# Refining a minibinder against a Tat pathway signal sequence domain protein

The surface covered by this binder was a set of β-strands and a nearby loop, mixing hydrophobic side chains, charged groups and exposed backbone. It belonged to a Tat pathway signal sequence domain protein from Alphaproteobacteria.

Target sequence: MRRLASGVAGAVLAAGLTAGLAAGAQAEGKSAINIELNKLEPLEGSCRAYFVVRPEGSTEYKAFNMELLVFDTGGIIQKWLAIDAAPLRAGKTSVKLFDVSGVACDKIGSILLNDVTACADAAGDIAGCVDRINPSSKAKATFYK

Starting binder, 82 residues: DYHVQYAVYLEGEEKSYEILKDYAPSKSTAYSEAVKLEAEMERYGLSPEQRERAREIVREKLRETGSVEEAVEAAIEYIRSL

Here is the predicted structure of the unmutated complex.
């Protein structure tokens, strides 16, 4: 009685544990990138946009370019732009500043993140980076995807 | 802490990308180098003719070296010399 229960149960149950552990190990593939349009600062004939960027997880982005459409307060496209926000360091909040020529800040109604045209870490290109971005805004203009 | 950069027009970026794409090791490298070049053009307020000259320098250097980084740096040297 005392020696039979341990030998059988231990070996077989270890195999069952292997299947369960393997399934759980690969759950965390993608990490969010929180990007907040924090401020629009008027300049003479231009607008300085402040983006607060907070990548979650362990990815070190060595390339990260955003394609942006700037809509006026009436919803009409004013600018179609690209910006280089790289590098994005893993777990580090950073502020990225971009001067947009030829548009006053009070004429900006919204900014659309239309695409991420460059997205890469040390291993190479990363697909689907638009899906990782959670856009938000504290400025009067909205920031969305 | 933070760095001010220049937003570039997508038309310019696409022109520089088209020049670089067949030489770059990846799509991200081609777009990153394209924006790097075009942002320097915006920073120095280049005329359309000067922008085309900078892009031609990239083409010439790519033919000579096959190196995206060397070609973009050569064009940036031209821009900074203006």
């Amino acid at each position: 009685m005392r020696r039979l229960a341990s030998g059988v149960a231990g070996a077989v149950l270890a195999a069952g544990l292997t299947a369960g552990l393997a399934a759980g190990a690969q759950a965390e593939g993608k990490s969010a990138i929180n990007i907040e349009l924090n401020k629009l600062e008027p300049l003479e004939g231009s607008c300085r946009a402040y983006f607060v960027v907070r990548p979650e997880g362990s990815t070190e982005y060595k390339a990260f370019n955003m394609e942006l459409l700037v809509f006026d307060t009436g919803g009409i496209i004013q600018k179609w732009l690209a910006i280089d926000a790289a590098p994005l360091r893993a777990g580090k909040t950073s502020v990225k500043l971009f001067d947009v020529s030829g548009v006053a800040c009070d004429k900006i109604g919204s900014i659309l993140l239309n695409d991420v045209t460059a997205c890469a870490d040390a291993a190479g290109d990363i697909a689907g980076c638009v899906d990782r971005i959670n856009p938000s805004s504290k400025a009067k203009a909205t920031f969305y995807k | 802490d933070y760095h001010v950069q220049y937003a570039v027009y997508l038309e310019g970026e696409e022109k520089s990308y088209e020049i670089l794409k067949d030489y770059a090791p990846s799509k991200s490298t081609a777009y990153s180098e394209a924006v790097k070049l075009e942002a320097e053009m915006e920073r120095y307020g280049l005329s359309p003719e000067q922008r085309e000259r900078a892009r031609e320098i990239v083409r010439e250097k790519l033919r000579e070296t096959g190196s995206v980084e060397e070609a973009v740096e050569a064009a940036i040297e031209y821009i900074r010399s203006l």

The binder's N-terminal loop ran along the target strands carrying W80 to D84 and L97 to D99, while its second helix met target N65, T117 and D125. All structures here, like every gain, loss and neutral effect, were computational estimates rather than measurements. Each variant was built from and compared with the template, the best design up to that point. Mutated positions always refer to the binder.

## 1. Positions 4 and 5

The first variant changed V to R at position 4 and Q to V at position 5. V4 had rested against target R48 and L97. Q5 had touched target F98 and hydrogen-bonded to the backbone at D84, L97 and D99.

The pair ranked better and became the template. R4 formed a salt bridge with target D99, perhaps outweighing its closeness to the positive R48. V5 kept target L97 and F98, and binder H3 gained a backbone bond to target V95.

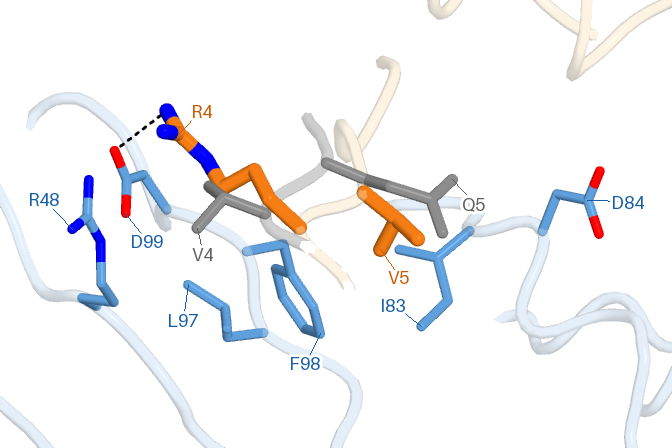
V to R at position 4 and Q to V at position 5 near target R48, F98 and D99, with old side chains gray, new ones orange and target residues blue. Only one of the repeated predictions is pictured each time, with dashes for its possible hydrogen bonds; the discussion ignores those that don't recur across predictions.

## 2. Positions 9 and 10

Next came Y to D at position 9 and L to K at position 10. Y9 had leaned on target L81, and L10 on target E67 and W80.

The calculation strongly disfavored this variant, and it was dropped. No reliable binding arrangement emerged, so the contacts could not explain the loss or separate the mutations.

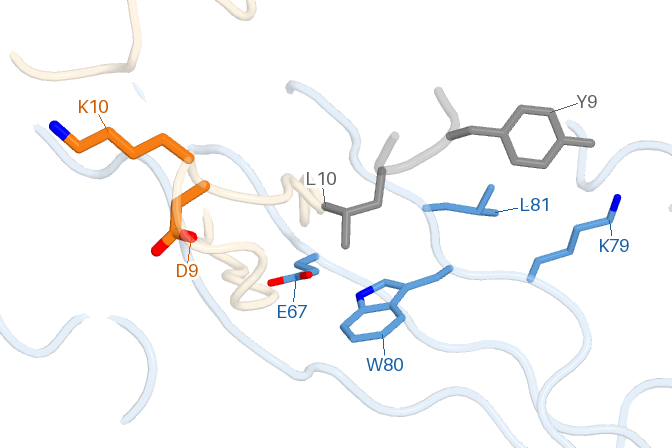
Y to D at position 9 and L to K at position 10, overlaid on the template's pose beside target E67, W80 and L81.

## 3. Positions 3 and 5

This variant combined H to N at position 3 with V to Q at position 5. H3 had hydrogen-bonded to target V95, K96 and L97, while V5 had contacted target L97 and F98.

It ranked far lower, leaving the template in place. N3 scarcely reached the strand, Q5 touched target I83, and binder E13 came near the like-charged target E67. Looser strand pairing may have contributed.

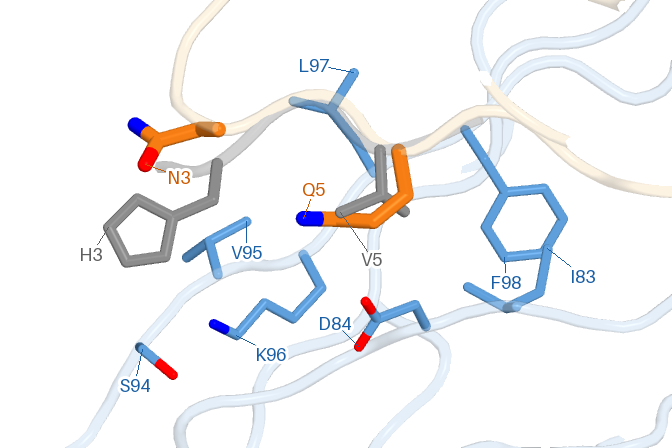
H to N at position 3 and V to Q at position 5 near target I83, V95, K96 and L97.

## 4. Positions 4, 6 and 10

The mutations were R to E at position 4, Y to F at position 6 and L to F at position 10. R4 had paired with target D99, Y6 had grazed target A82, and L10 had lain against target E67 and W80.

Predicted binding was reduced, and the template stayed. F10 additionally reached target T117, but the D99 salt bridge disappeared and binder Y9 left target L81. Those losses possibly outweighed the ring's extra contact.

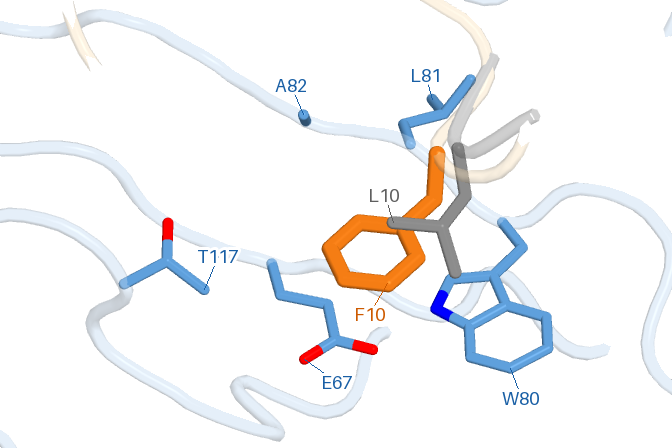
L to F at position 10 beside target E67, W80 and T117.

## 5. Position 27

A single mutation in the second helix changed K to R at position 27. The lysine had only brushed target D125.

Arginine outperformed it in silico and was carried forward. R27 hydrogen-bonded to the backbone of target T117. With the charge unchanged, the likely advantage was the longer reach of the guanidinium group, a good donor to backbone carbonyls.

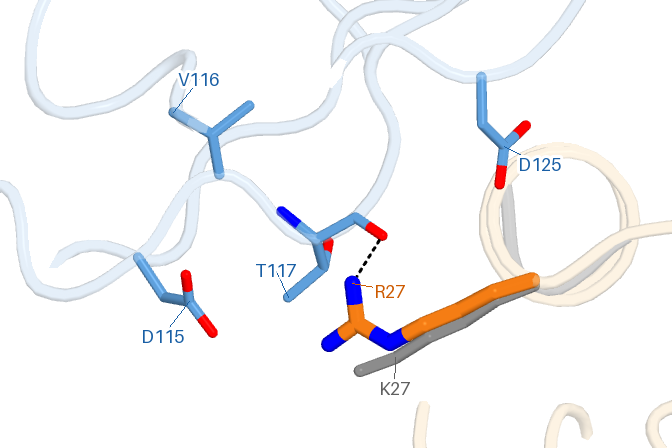
K to R at position 27 near target T117 and D125.

## 6. Position 10

Here the only mutation was L to K at position 10. Leucine had sat against target E67 and W80 and shared a backbone bond with the latter.

Predicted binding was improved, and K10 joined the template. It preserved those contacts and added a salt bridge to target E67, while binder Y9 gained a hydrogen bond to target K79. Lysine probably suited this spot because its hydrocarbon stem could pack while its tip met the acid. The same mutation had been in variant 2, showing how a combination can hide a useful change.

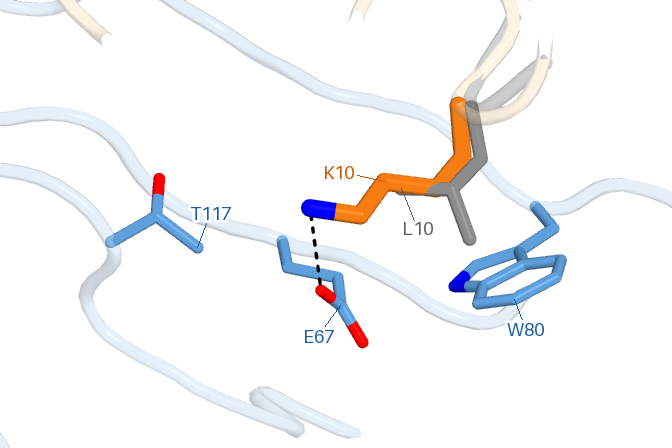
L to K at position 10 beside target E67 and W80.

## 7. Positions 4, 5 and 9

This variant changed R to V at position 4, V to Q at position 5 and Y to D at position 9. On the target, R4 had bridged to D99, V5 had contacted L97 and F98, and Y9 had engaged K79 and L81.

The calculation favored the set, making it the template. V4 nestled against target R48, L97 and D99, and Q5 recovered its bonds to the target backbone at D84 and D99. D9 made little contact, but binder A7 and E42 gained hydrogen bonds to target D99 and S101, respectively. Better strand pairing and less repulsion from target R48 may have helped, though no mutation was isolated.

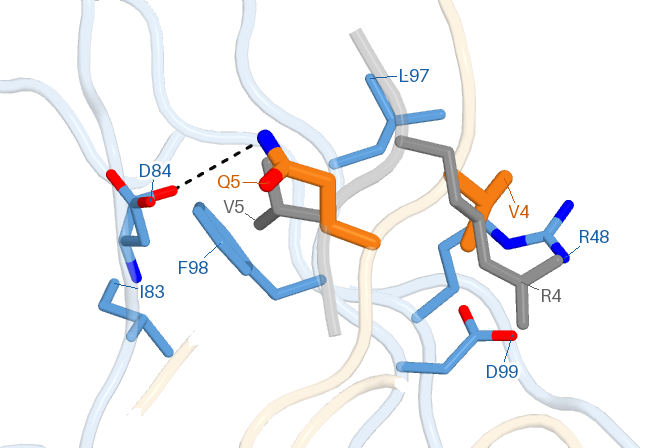
R to V at position 4 and V to Q at position 5 near target R48, D84 and D99.

## 8. Positions 9 and 27

D to Q at position 9 was paired with R to V at position 27. D9 had been peripheral, whereas R27 had bonded to the backbone of target T117.

The variant ranked far worse and was set aside. It could not be placed dependably on the target. Valine's side chain cannot donate arginine's hydrogen bond, but that alone hardly explained so large a drop.

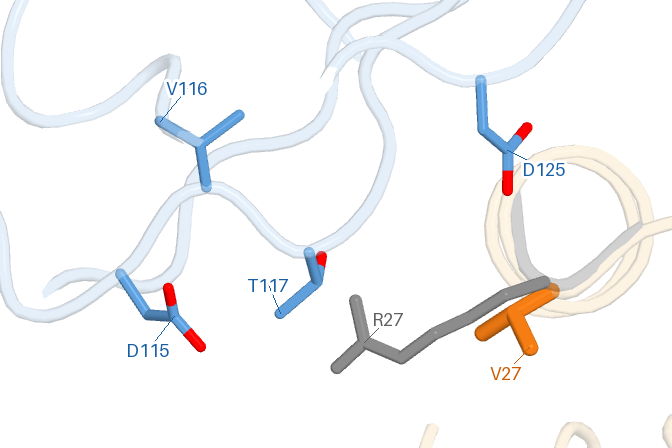
R to V at position 27, overlaid on the template's pose near target T117 and D125.

## 9. Positions 5, 31 and 52

The mutations were Q to G at position 5, Y to R at position 31 and E to R at position 52. The Q5 side chain had reached target D84 and F98, Y31 had contacted target N65 and T117, and E52 had lacked a lasting partner.

Predicted binding was essentially unchanged, so the template was retained. G5 kept only the bonds between backbones, R31 matched tyrosine's contacts, and R52 remained uninvolved. New backbone bonds from binder D1 and H3 to target V95 may have offset the missing glutamine.

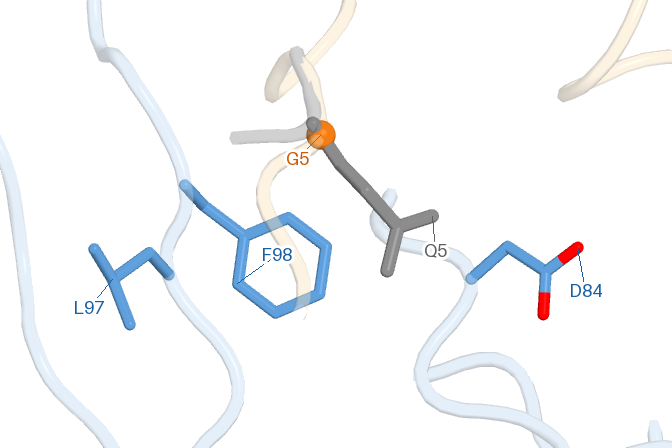
Q to G at position 5 beside target D84, L97 and F98.

## 10. Positions 27 and 31

R to K at position 27 accompanied Y to R at position 31. Both old residues had contacted target T117, and the Y31 backbone had bonded to target N65.

This variant ranked about level and was not adopted. K27 lost the T117 bond, R31 preserved its predecessor's contacts, and binder K10 newly touched target L81. Given variant 5, something may have compensated for losing R27.

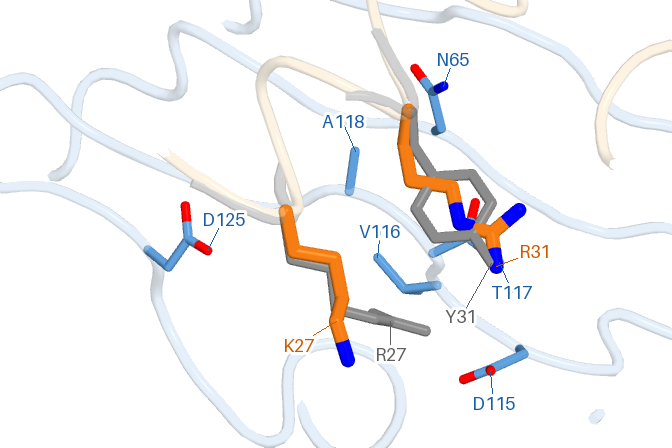
R to K at position 27 and Y to R at position 31 near target N65, T117 and D125.

## 11. Positions 4 and 6

The next pair was V to E at position 4 and Y to R at position 6. V4 had touched target R48, L97 and D99, and Y6 had also rested on D99.

The calculation showed no clear preference, and the template stood. E4 formed a salt bridge with target R48, but R6 made little contact and binder Q5 lost its hold on target D84, F98 and D99. Gains and losses plausibly cancelled.

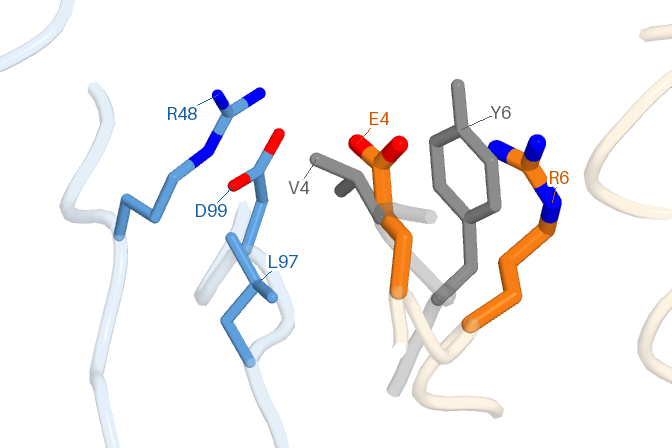
V to E at position 4 and Y to R at position 6 beside target R48, L97 and D99.

## 12. Positions 3, 9 and 10

This variant carried H to I at position 3, D to L at position 9 and K to V at position 10. H3 and D9 had only skimmed the target, while K10 had engaged target E67 and W80.

It underperformed heavily in silico and was discarded. No trustworthy complex was predicted. Short, uncharged valine could not have kept the E67 salt bridge, one possible cause among the three mutations.

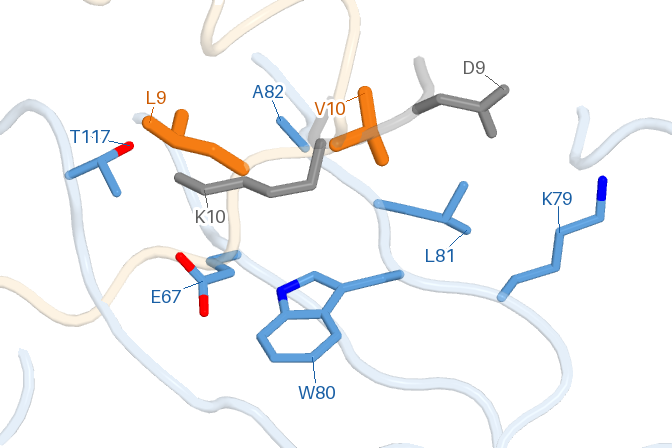
D to L at position 9 and K to V at position 10, overlaid on the template's pose near target E67, K79 and W80.

## 13. Positions 9 and 31

D to Y at position 9 came with Y to K at position 31. D9 had grazed target K79, W80 and L81, and Y31 had lain against target T117.

Predicted binding was sharply reduced, and neither mutation was kept. Y9 hydrogen-bonded to target K79, but K31 lost the T117 contact and the backbone of binder S28 released target D125. Because earlier templates had carried Y9, poorer seating of the second helix seemed the likelier cause.

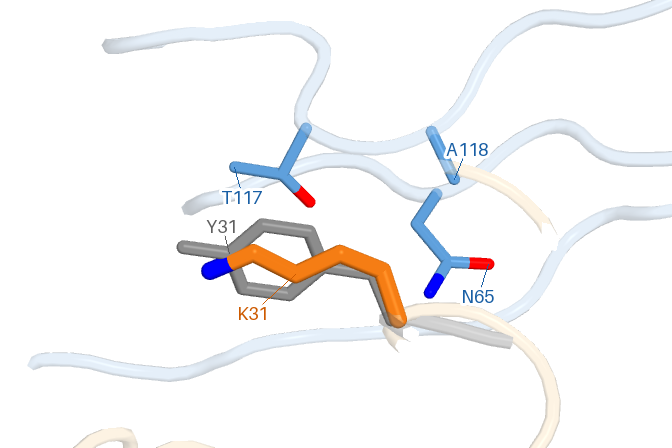
Y to K at position 31 beside target N65, T117 and A118.

## 14. Positions 7 and 13

The mutations were A to L at position 7 and E to W at position 13. A7 had touched target L81 and shared a backbone bond with target D99. E13 had rested on target A82.

The pair ranked far below the template, which remained. Its placement was uncertain. Either larger side chain might have crowded the target strands.

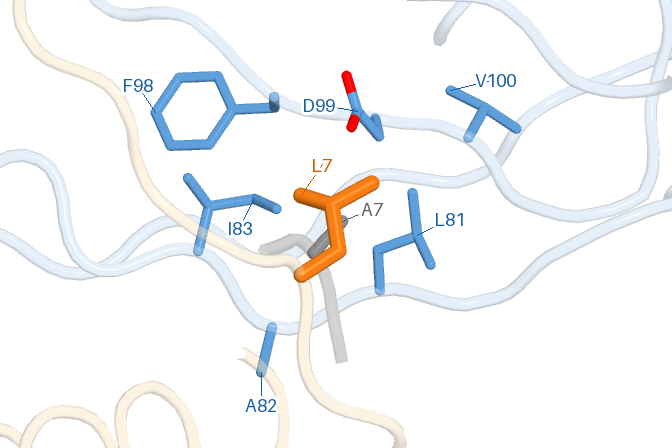
A to L at position 7 among target L81, F98 and D99.

## 15. Positions 4, 6 and 7

This variant combined V to D at position 4, Y to F at position 6 and A to L at position 7. All three old residues had contacted target D99.

It was strongly disfavored by the calculation and went no further. Again no convincing complex formed. Sharing L7 with variant 14 suggested limited room there, although leucine was never tested alone.

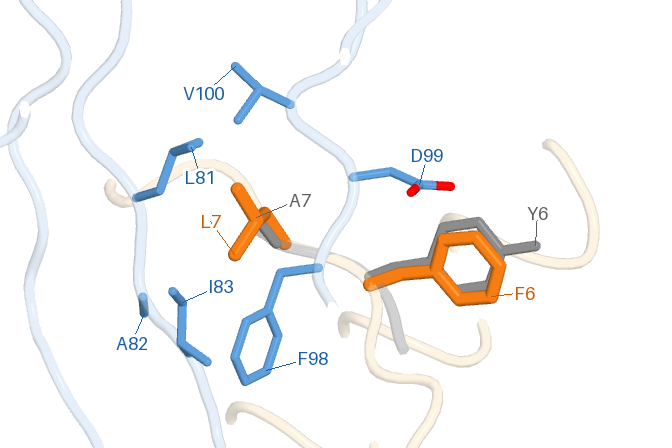
Y to F at position 6 and A to L at position 7 near target L81, F98 and D99.

## 16. Positions 8 and 27

V to Y at position 8 was joined by R to H at position 27. V8 had touched target A82 and paired with its backbone, and R27 had bonded to target T117.

The variant ranked much worse, so the template held. Its binding geometry was unresolved. Tyrosine's bulk might have disturbed the strand pairing, and histidine might have fallen short of T117.

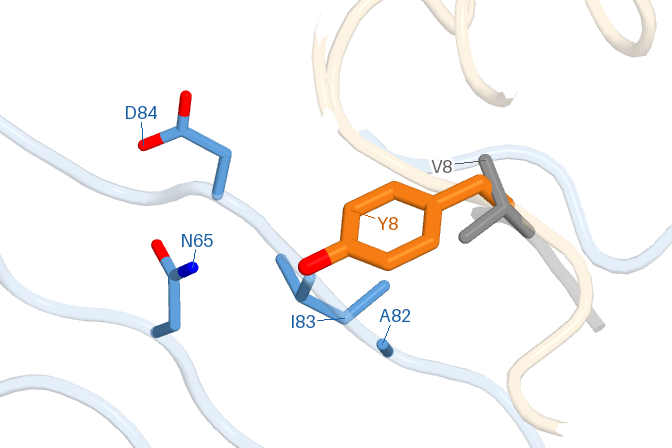
V to Y at position 8 beside target N65, A82 and D84.

## What the target asked of a binder

The best design was variant 7, which ranked far better than the start. Its net mutations were Y to D at position 9, L to K at position 10 and K to R at position 27.

Final binder: DYHVQYAVDKEGEEKSYEILKDYAPSRSTAYSEAVKLEAEMERYGLSPEQRERAREIVREKLRETGSVEEAVEAAIEYIRSL

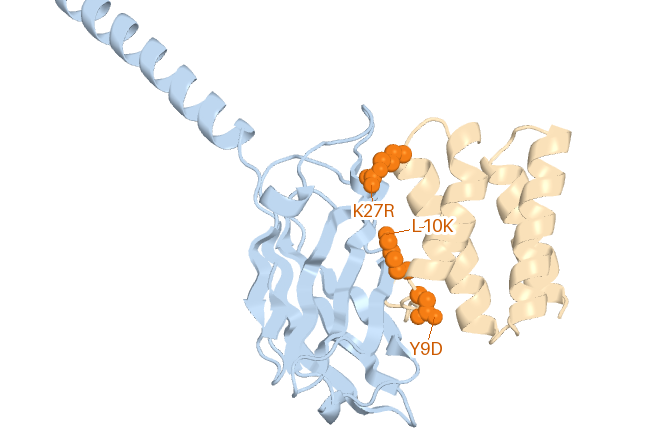
The final complex, with the target pale blue, the binder pale orange and side chains differing from the start as orange spheres.

The predictions favored a binder whose backbone paired with target W80, A82, L97 and D99 through positions 5, 7, 8 and 10. The clearest side-chain preferences, each tested alone, were lysine at position 10, lying against target W80 and bridging to E67, and arginine at position 27, reaching the backbone of target T117. Binder S26 and S28 supplied small hydrogen-bonding groups for target D125, but were never varied.

At position 31, tyrosine or arginine maintained contact with target T117. Positions 4 and 5 accepted several chemistries, with valine and glutamine in the best design, and the value of aspartate at position 9 was never isolated.

The predictions disfavored combinations that put bulk at positions 7 or 8, valine at positions 10 or 27, or lysine at position 31. Each of those warnings came from grouped mutations, so it was less certain than the preferences for K10 and R27.